# Minibinder variants against a transcriptional regulator

Target, a transcriptional regulator: MARKSDAAFEEGDFVVYPTHGVGRILGTETREVAGIELEMLVVRFEQDRMTLRVPMEKAKTLGLRTLSSSKQMDQAITTLQGKARVRRTMWSRRAAEYETKIKSGDPVSIAEVVRDLHRRTNQSEQSYSERQMYQAALERLAREYAAIEKIDQDAAALKLEDMMAEAA

Starting minibinder: GDKEFYFNLPGGLARYILRETENPDGAKILIVKVYAKSDDMLTQDLKDEIVALAKKNYADDLIFIFKVYEEDQ

All structures and binding effects described here are computed predictions, not measurements.

## Step 1: K55->L

In this binder, K55->L is predicted to leave binding about the same. K55, in helix 1, only grazes target V33, and leucine makes no lasting contact with the target. The added hydrophobic surface appears to have no partner, and the starting design is kept.

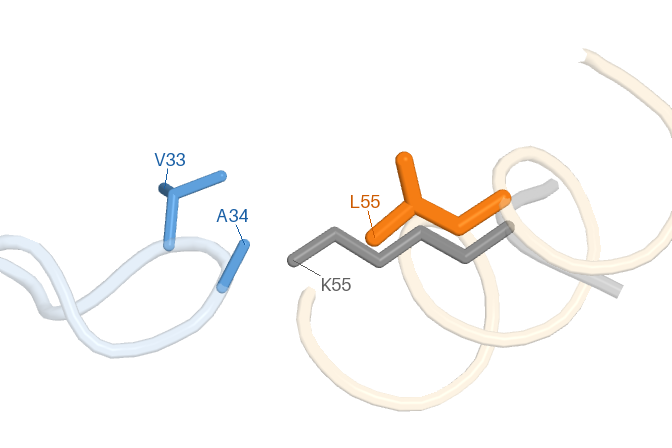
Binder K55->L, with the old side chain in gray, the new one in orange, and target V33 and A34 in blue. These views use one predicted model apiece and draw its polar contacts as dashes; only those that persist from model to model count as bonds in the text.

## Step 2: Q44->E

The predicted binding verdict on Q44->E is much worse. Q44, in helix 1, lightly touches target R31, while the variant has no reliable modelled position on the target. A glutamate near an arginine might look attractive, but target E29 is also nearby and could repel it. Without a dependable structure, that is only an inference. Q44 stays.

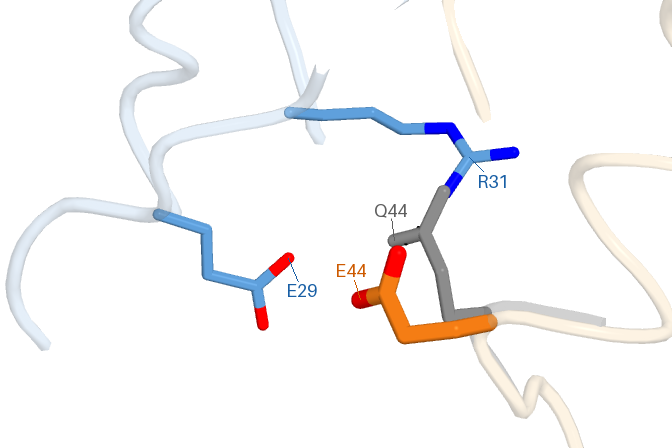
Binder Q44->E, shown with target E29 and R31.

## Step 3: D39->E/E70->D

Versus the best design so far, the D39->E/E70->D variant is predicted to be the weaker binder. Binder loop residue 39 keeps its salt bridge to target R53 but stops resting against target T51. In strand 4, residue 70 keeps its salt bridges to target R44 and R49 and its backbone hydrogen bond to R49, and now also lies against R49.

Elsewhere, the hydrogen bond to target H20 passes from binder Y69 to K67, and binder K47 comes near the like-charged target R31. These shifts may explain the decline, though neither mutation can be blamed alone. Both are dropped.

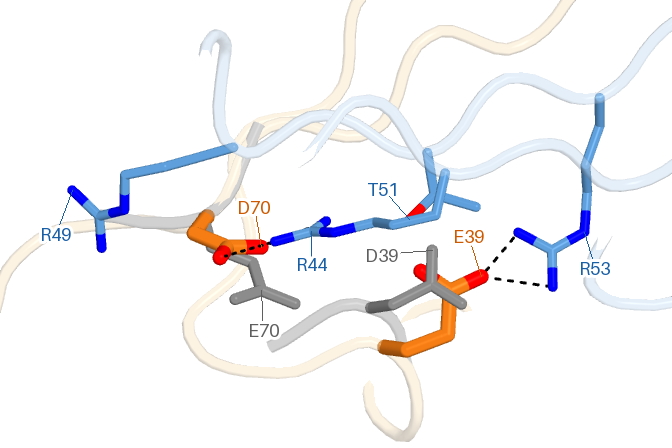
Binder D39->E/E70->D, shown with target R44, R49, T51 and R53.

## Step 4: I29->E

In models of the complex, the I29->E variant binds about as favorably as the best design so far. I29, in strand 3, sits against target L62. Glutamate gives up that hydrophobic contact, and binder K67 no longer leans on target H20, so these contacts seem dispensable here. I29 is retained.

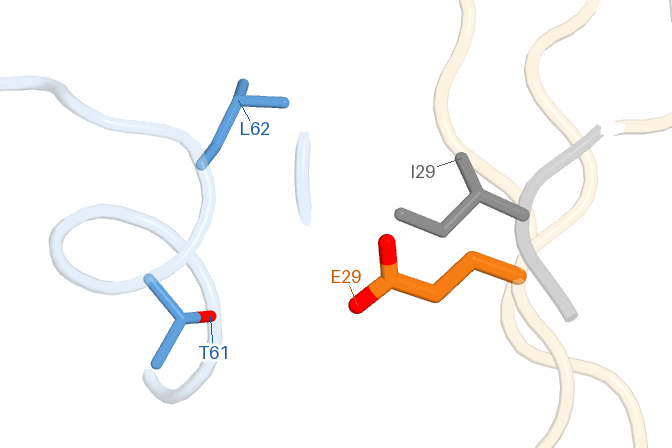
Binder I29->E, shown with target T61 and L62.

## Step 5: A14->V/F64->Y

With A14->V/F64->Y, predicted binding goes up. Binder residue 14, in strand 2, has no persistent target contact before or after. Residue 64, in strand 4, skims target R31, M40, R53 and P55 with either ring.

The new contact is elsewhere, a hydrogen bond from binder N23 to the backbone of target T61. Valine generally suits strands and might steady the binder's sheet, but the contributions of the mutations cannot be separated. Both are carried forward in the new best design so far.

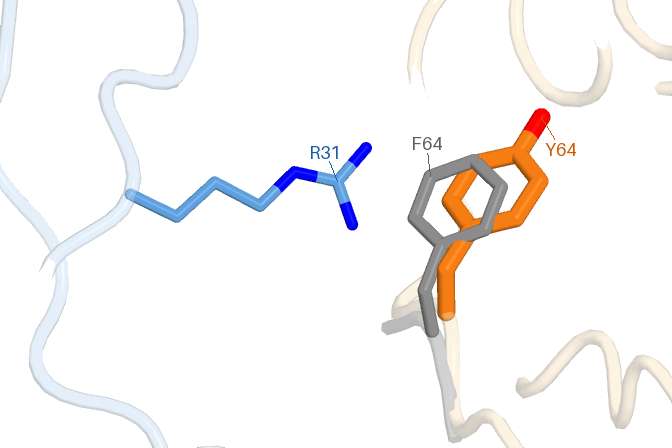
Binder F64->Y, shown with target R31.

## Step 6: I65->L/Y69->L

In this binder, I65->L/Y69->L sharply reduces predicted binding. Both positions lie in strand 4, where I65 nestles against target V54 and L62, and Y69 hydrogen-bonds to target H20 while covering target M50. The variant cannot be placed on the target with confidence.

Leucine branches differently from isoleucine and lacks tyrosine's ring and hydroxyl, so a poorer fit at either site or both is plausible. The pair is discarded.

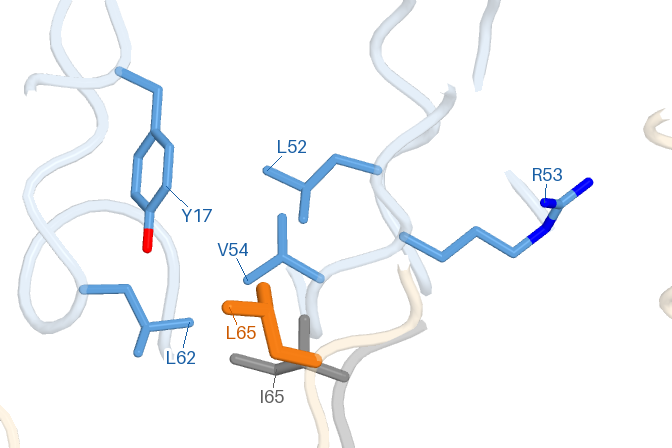
Binder I65->L, shown with target Y17, L52, R53, V54 and L62.

## Step 7: Q44->W

The computed verdict on Q44->W is far weaker binding. In the best design so far, this helix 1 glutamine rests on target R31. With tryptophan, no dependable arrangement of the complex emerges. The ring may be too bulky, but glutamate also fares badly at glutamine's size, which suggests that both size and a neutral amide matter. Q44 stays.

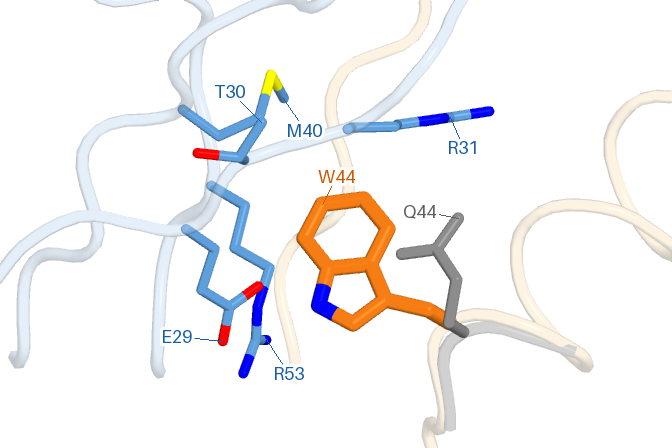
Binder Q44->W, with the variant laid onto the earlier design's pose, beside target E29, T30, R31, M40 and R53.

## Step 8: D25->W

Versus the best design so far, the D25->W variant is expected to be about an equally good binder. Either side chain at this loop position only brushes target T61, although binder I63 picks up a contact with target L62. The large ring seems to find little to bury itself against, and it is not adopted.

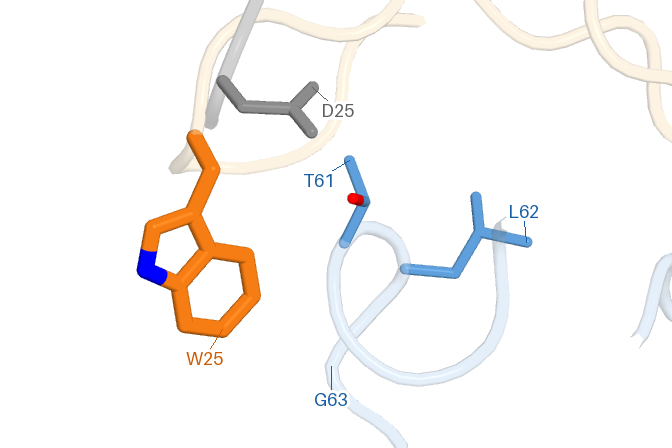
Binder D25->W, with the old binder laid onto the new pose, beside target T61, L62 and G63.

## Step 9: K47->I

In models of the complex, the K47->I variant binds more favorably than the best design so far. K47, in helix 1, forms a salt bridge with target E29 but also sits near the positive target R53. Isoleucine loses that attraction and that repulsion, and settles against target R31.

Binder L42 gains a backbone hydrogen bond to target R31 and contact with target R53, while binder F66 meets target M40. Removing a positive charge among arginines, whose long stems offer nonpolar surface, probably outweighs the lost salt bridge. K47->I is carried forward alongside A14->V/F64->Y.

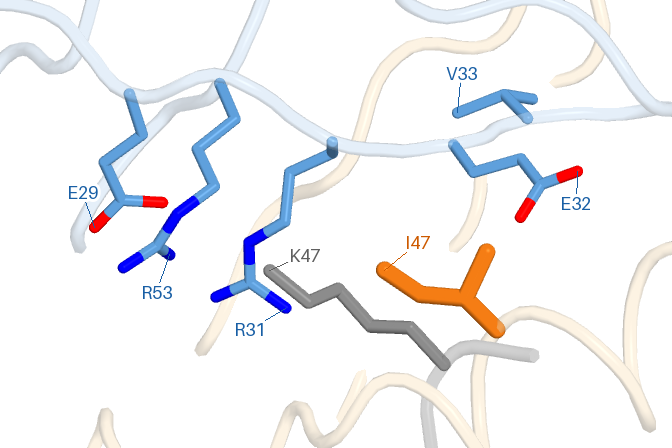
Binder K47->I, shown with target E29, R31, E32, V33 and R53.

## Step 10: Y16->V/V68->T

With Y16->V/V68->T, predicted binding stays about level. Binder residue 16, in strand 2, has no stable target contact in either form. Residue 68, in strand 4, hydrogen-bonds to target T51 backbone to backbone, which threonine does just as valine does. Among other shifts, binder Q44 reaches target E32, and binder F66 trades its side-chain contact with target R53 for target V33. Neither mutation is kept.

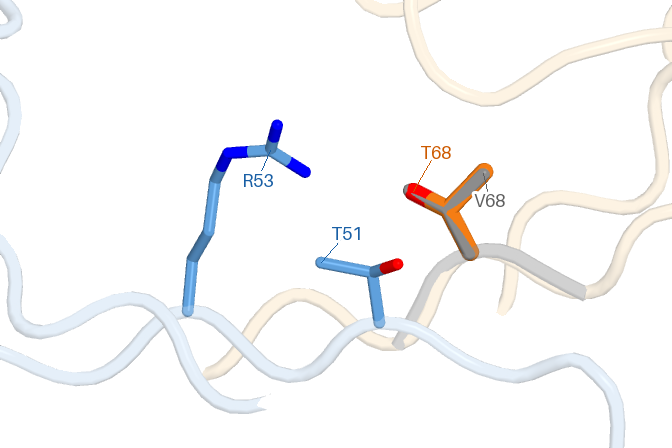
Binder V68->T, shown with target T51 and R53.

## Step 11: D39->E/E70->D

In this binder, which now carries V14, I47 and Y64, D39->E/E70->D does not appreciably alter predicted binding. In the loop, E39 keeps the salt bridge to target R53, stays against target T51 and adds a hydrogen bond to it. In strand 4, D70 preserves the contacts of E70 and adds a salt bridge to target R49. Binder K67 again replaces Y69 in hydrogen-bonding to target H20.

The same pair is unfavorable in step 3, so context matters, perhaps because the T51 contact now survives and binder K47 is gone. The pair is not adopted.

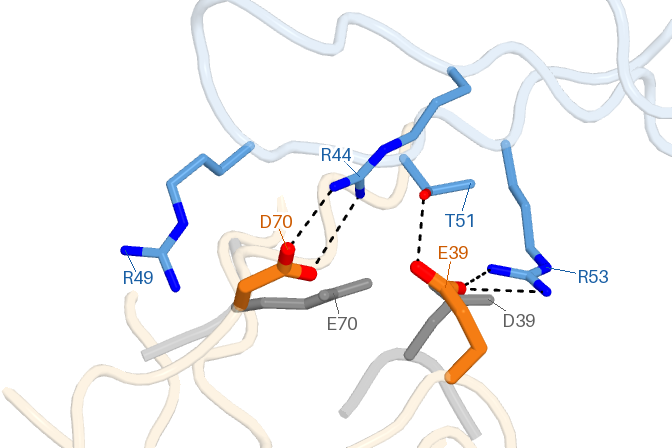
Binder D39->E/E70->D, shown with target R44, R49, T51 and R53.

## Step 12: D2->E

The predicted binding verdict on D2->E is steady. This loop residue near the binder's N-terminus has no sustained contact with the target as either acid. A slightly longer side chain of the same charge presumably has little to affect, and D2 stays.

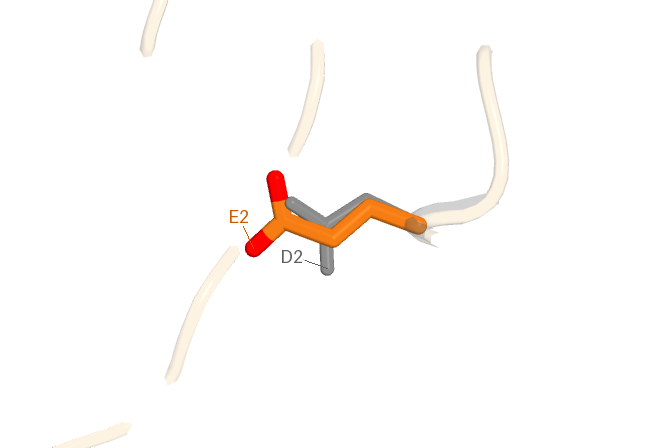
Binder D2->E, with no target residue close enough to draw.

## Step 13: N23->D/K33->S

Versus the best design so far, the N23->D/K33->S variant is predicted to bind about equally well. N23, in strand 2, hydrogen-bonds to the backbone of target T61. Aspartate lacks the amide donor and simply rests against T61. Binder residue 33, in strand 3, does not engage the target either way, and binder F66 loses its packing against target R53.

The hydrogen bond gained in step 5 therefore looks nonessential. Neither mutation is kept.

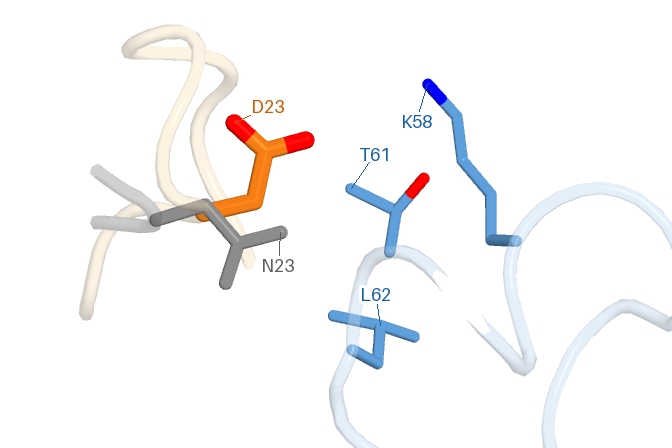
Binder N23->D, shown with target K58, T61 and L62.

## Step 14: V51->A/V68->Y

In models of the complex, the V51->A/V68->Y variant binds about as favorably as the best design so far. In helix 1, the smaller A51 still touches target A34. In strand 4, Y68 keeps the backbone bond to target T51 and also lies against it, while binder D39 loses its contact there. Binder I47 and F66 reach target V33, and binder Y64 reaches target A34. The contacts do not explain why this added packing brings no gain. The pair is left out.

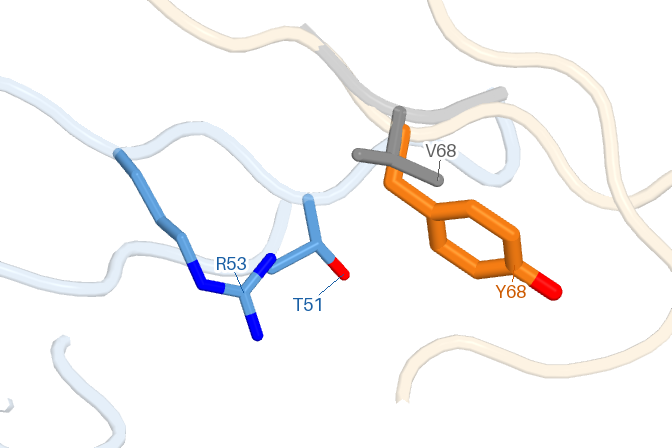
Binder V68->Y, shown with target T51 and R53.

## Step 15: F66->L/E70->F

With F66->L/E70->F, predicted binding stays put. Both strand 4 residues keep their backbone pairing, 66 with target R53 and 70 with target R49. L66 still touches R53 but no longer reaches target M40. F70 exchanges the salt bridge to target R44 for packing and a backbone hydrogen bond.

Binder E71 and D72 form new salt bridges to target R49 and R44 respectively, which may compensate. Binder Y69 loses its hydrogen bond to target H20. The best design so far is unchanged.

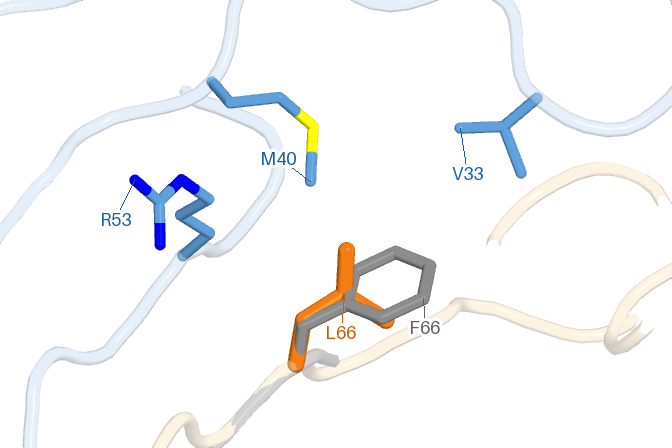
Binder F66->L, shown with target V33, M40 and R53.

## Step 16: D45->E/L46->F

In this binder, D45->E/L46->F is predicted to make little difference to binding. Neither helix 1 position holds a contact with the target before or after, which probably explains why larger side chains are tolerated. Neighboring Q44 gains a contact with target E32. The mutations are not kept.

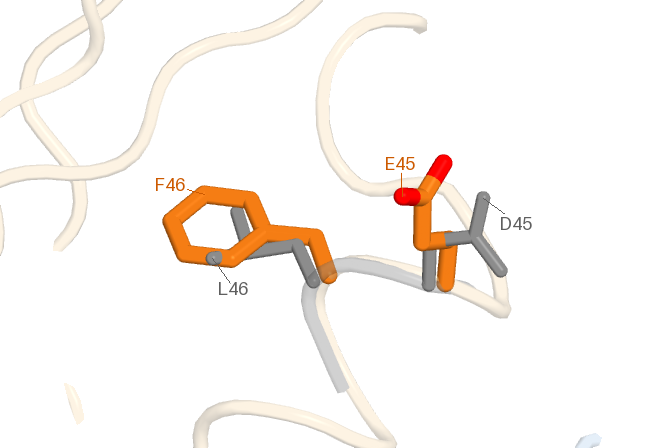
Binder D45->E/L46->F, with no target residue close enough to draw.

## Final design: A14->V/K47->I/F64->Y

The best design overall is the variant from step 9. It is predicted to bind far better than the starting design, and its interface is modelled with confidence.

Final sequence: GDKEFYFNLPGGLVRYILRETENPDGAKILIVKVYAKSDDMLTQDLIDEIVALAKKNYADDLIYIFKVYEEDQ

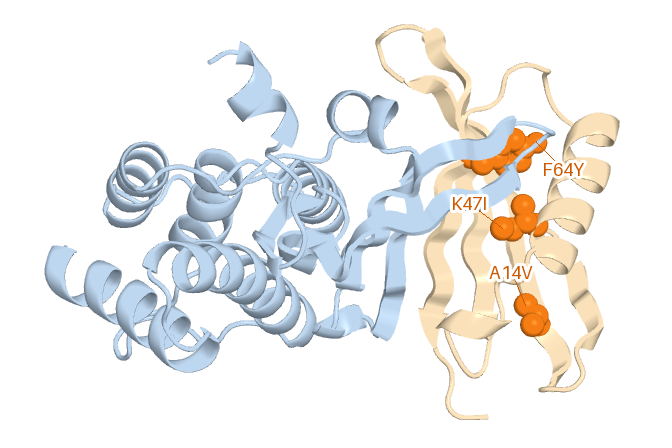
The whole final complex, with the target in pale blue, the binder in pale orange, and the side chains changed by A14->V/K47->I/F64->Y as orange spheres.

## What this target wants from a binder

The predictions favor a binder strand paired with the target's own, with binder residues 66, 68 and 70 bonded to the backbones of target R53, T51 and R49. These positions accept several side chains. The face carrying binder I65, K67 and Y69 covers target Y17, H20, M50, L52, V54 and L62 and appears more selective. Isoleucine at 65 and tyrosine at 69 are worth keeping, since changing both to leucine is very costly in the models.

Near target R31 and R53, the predictions favor a hydrophobic isoleucine over a positive lysine at binder position 47. At position 44 they favor glutamine, which hydrogen-bonds to the backbone of target E32 in the final model, and strongly disfavor glutamate and tryptophan. Binder V14 and Y64 are favored as a pair.

Acidic binder residues at 39, 70 and 72 complement target R53, R44 and R49, although nearby acids may stand in for the one at 70. Added bulk or hydrophobicity at the binder's fringe, as at positions 25 and 55, brings no predicted benefit.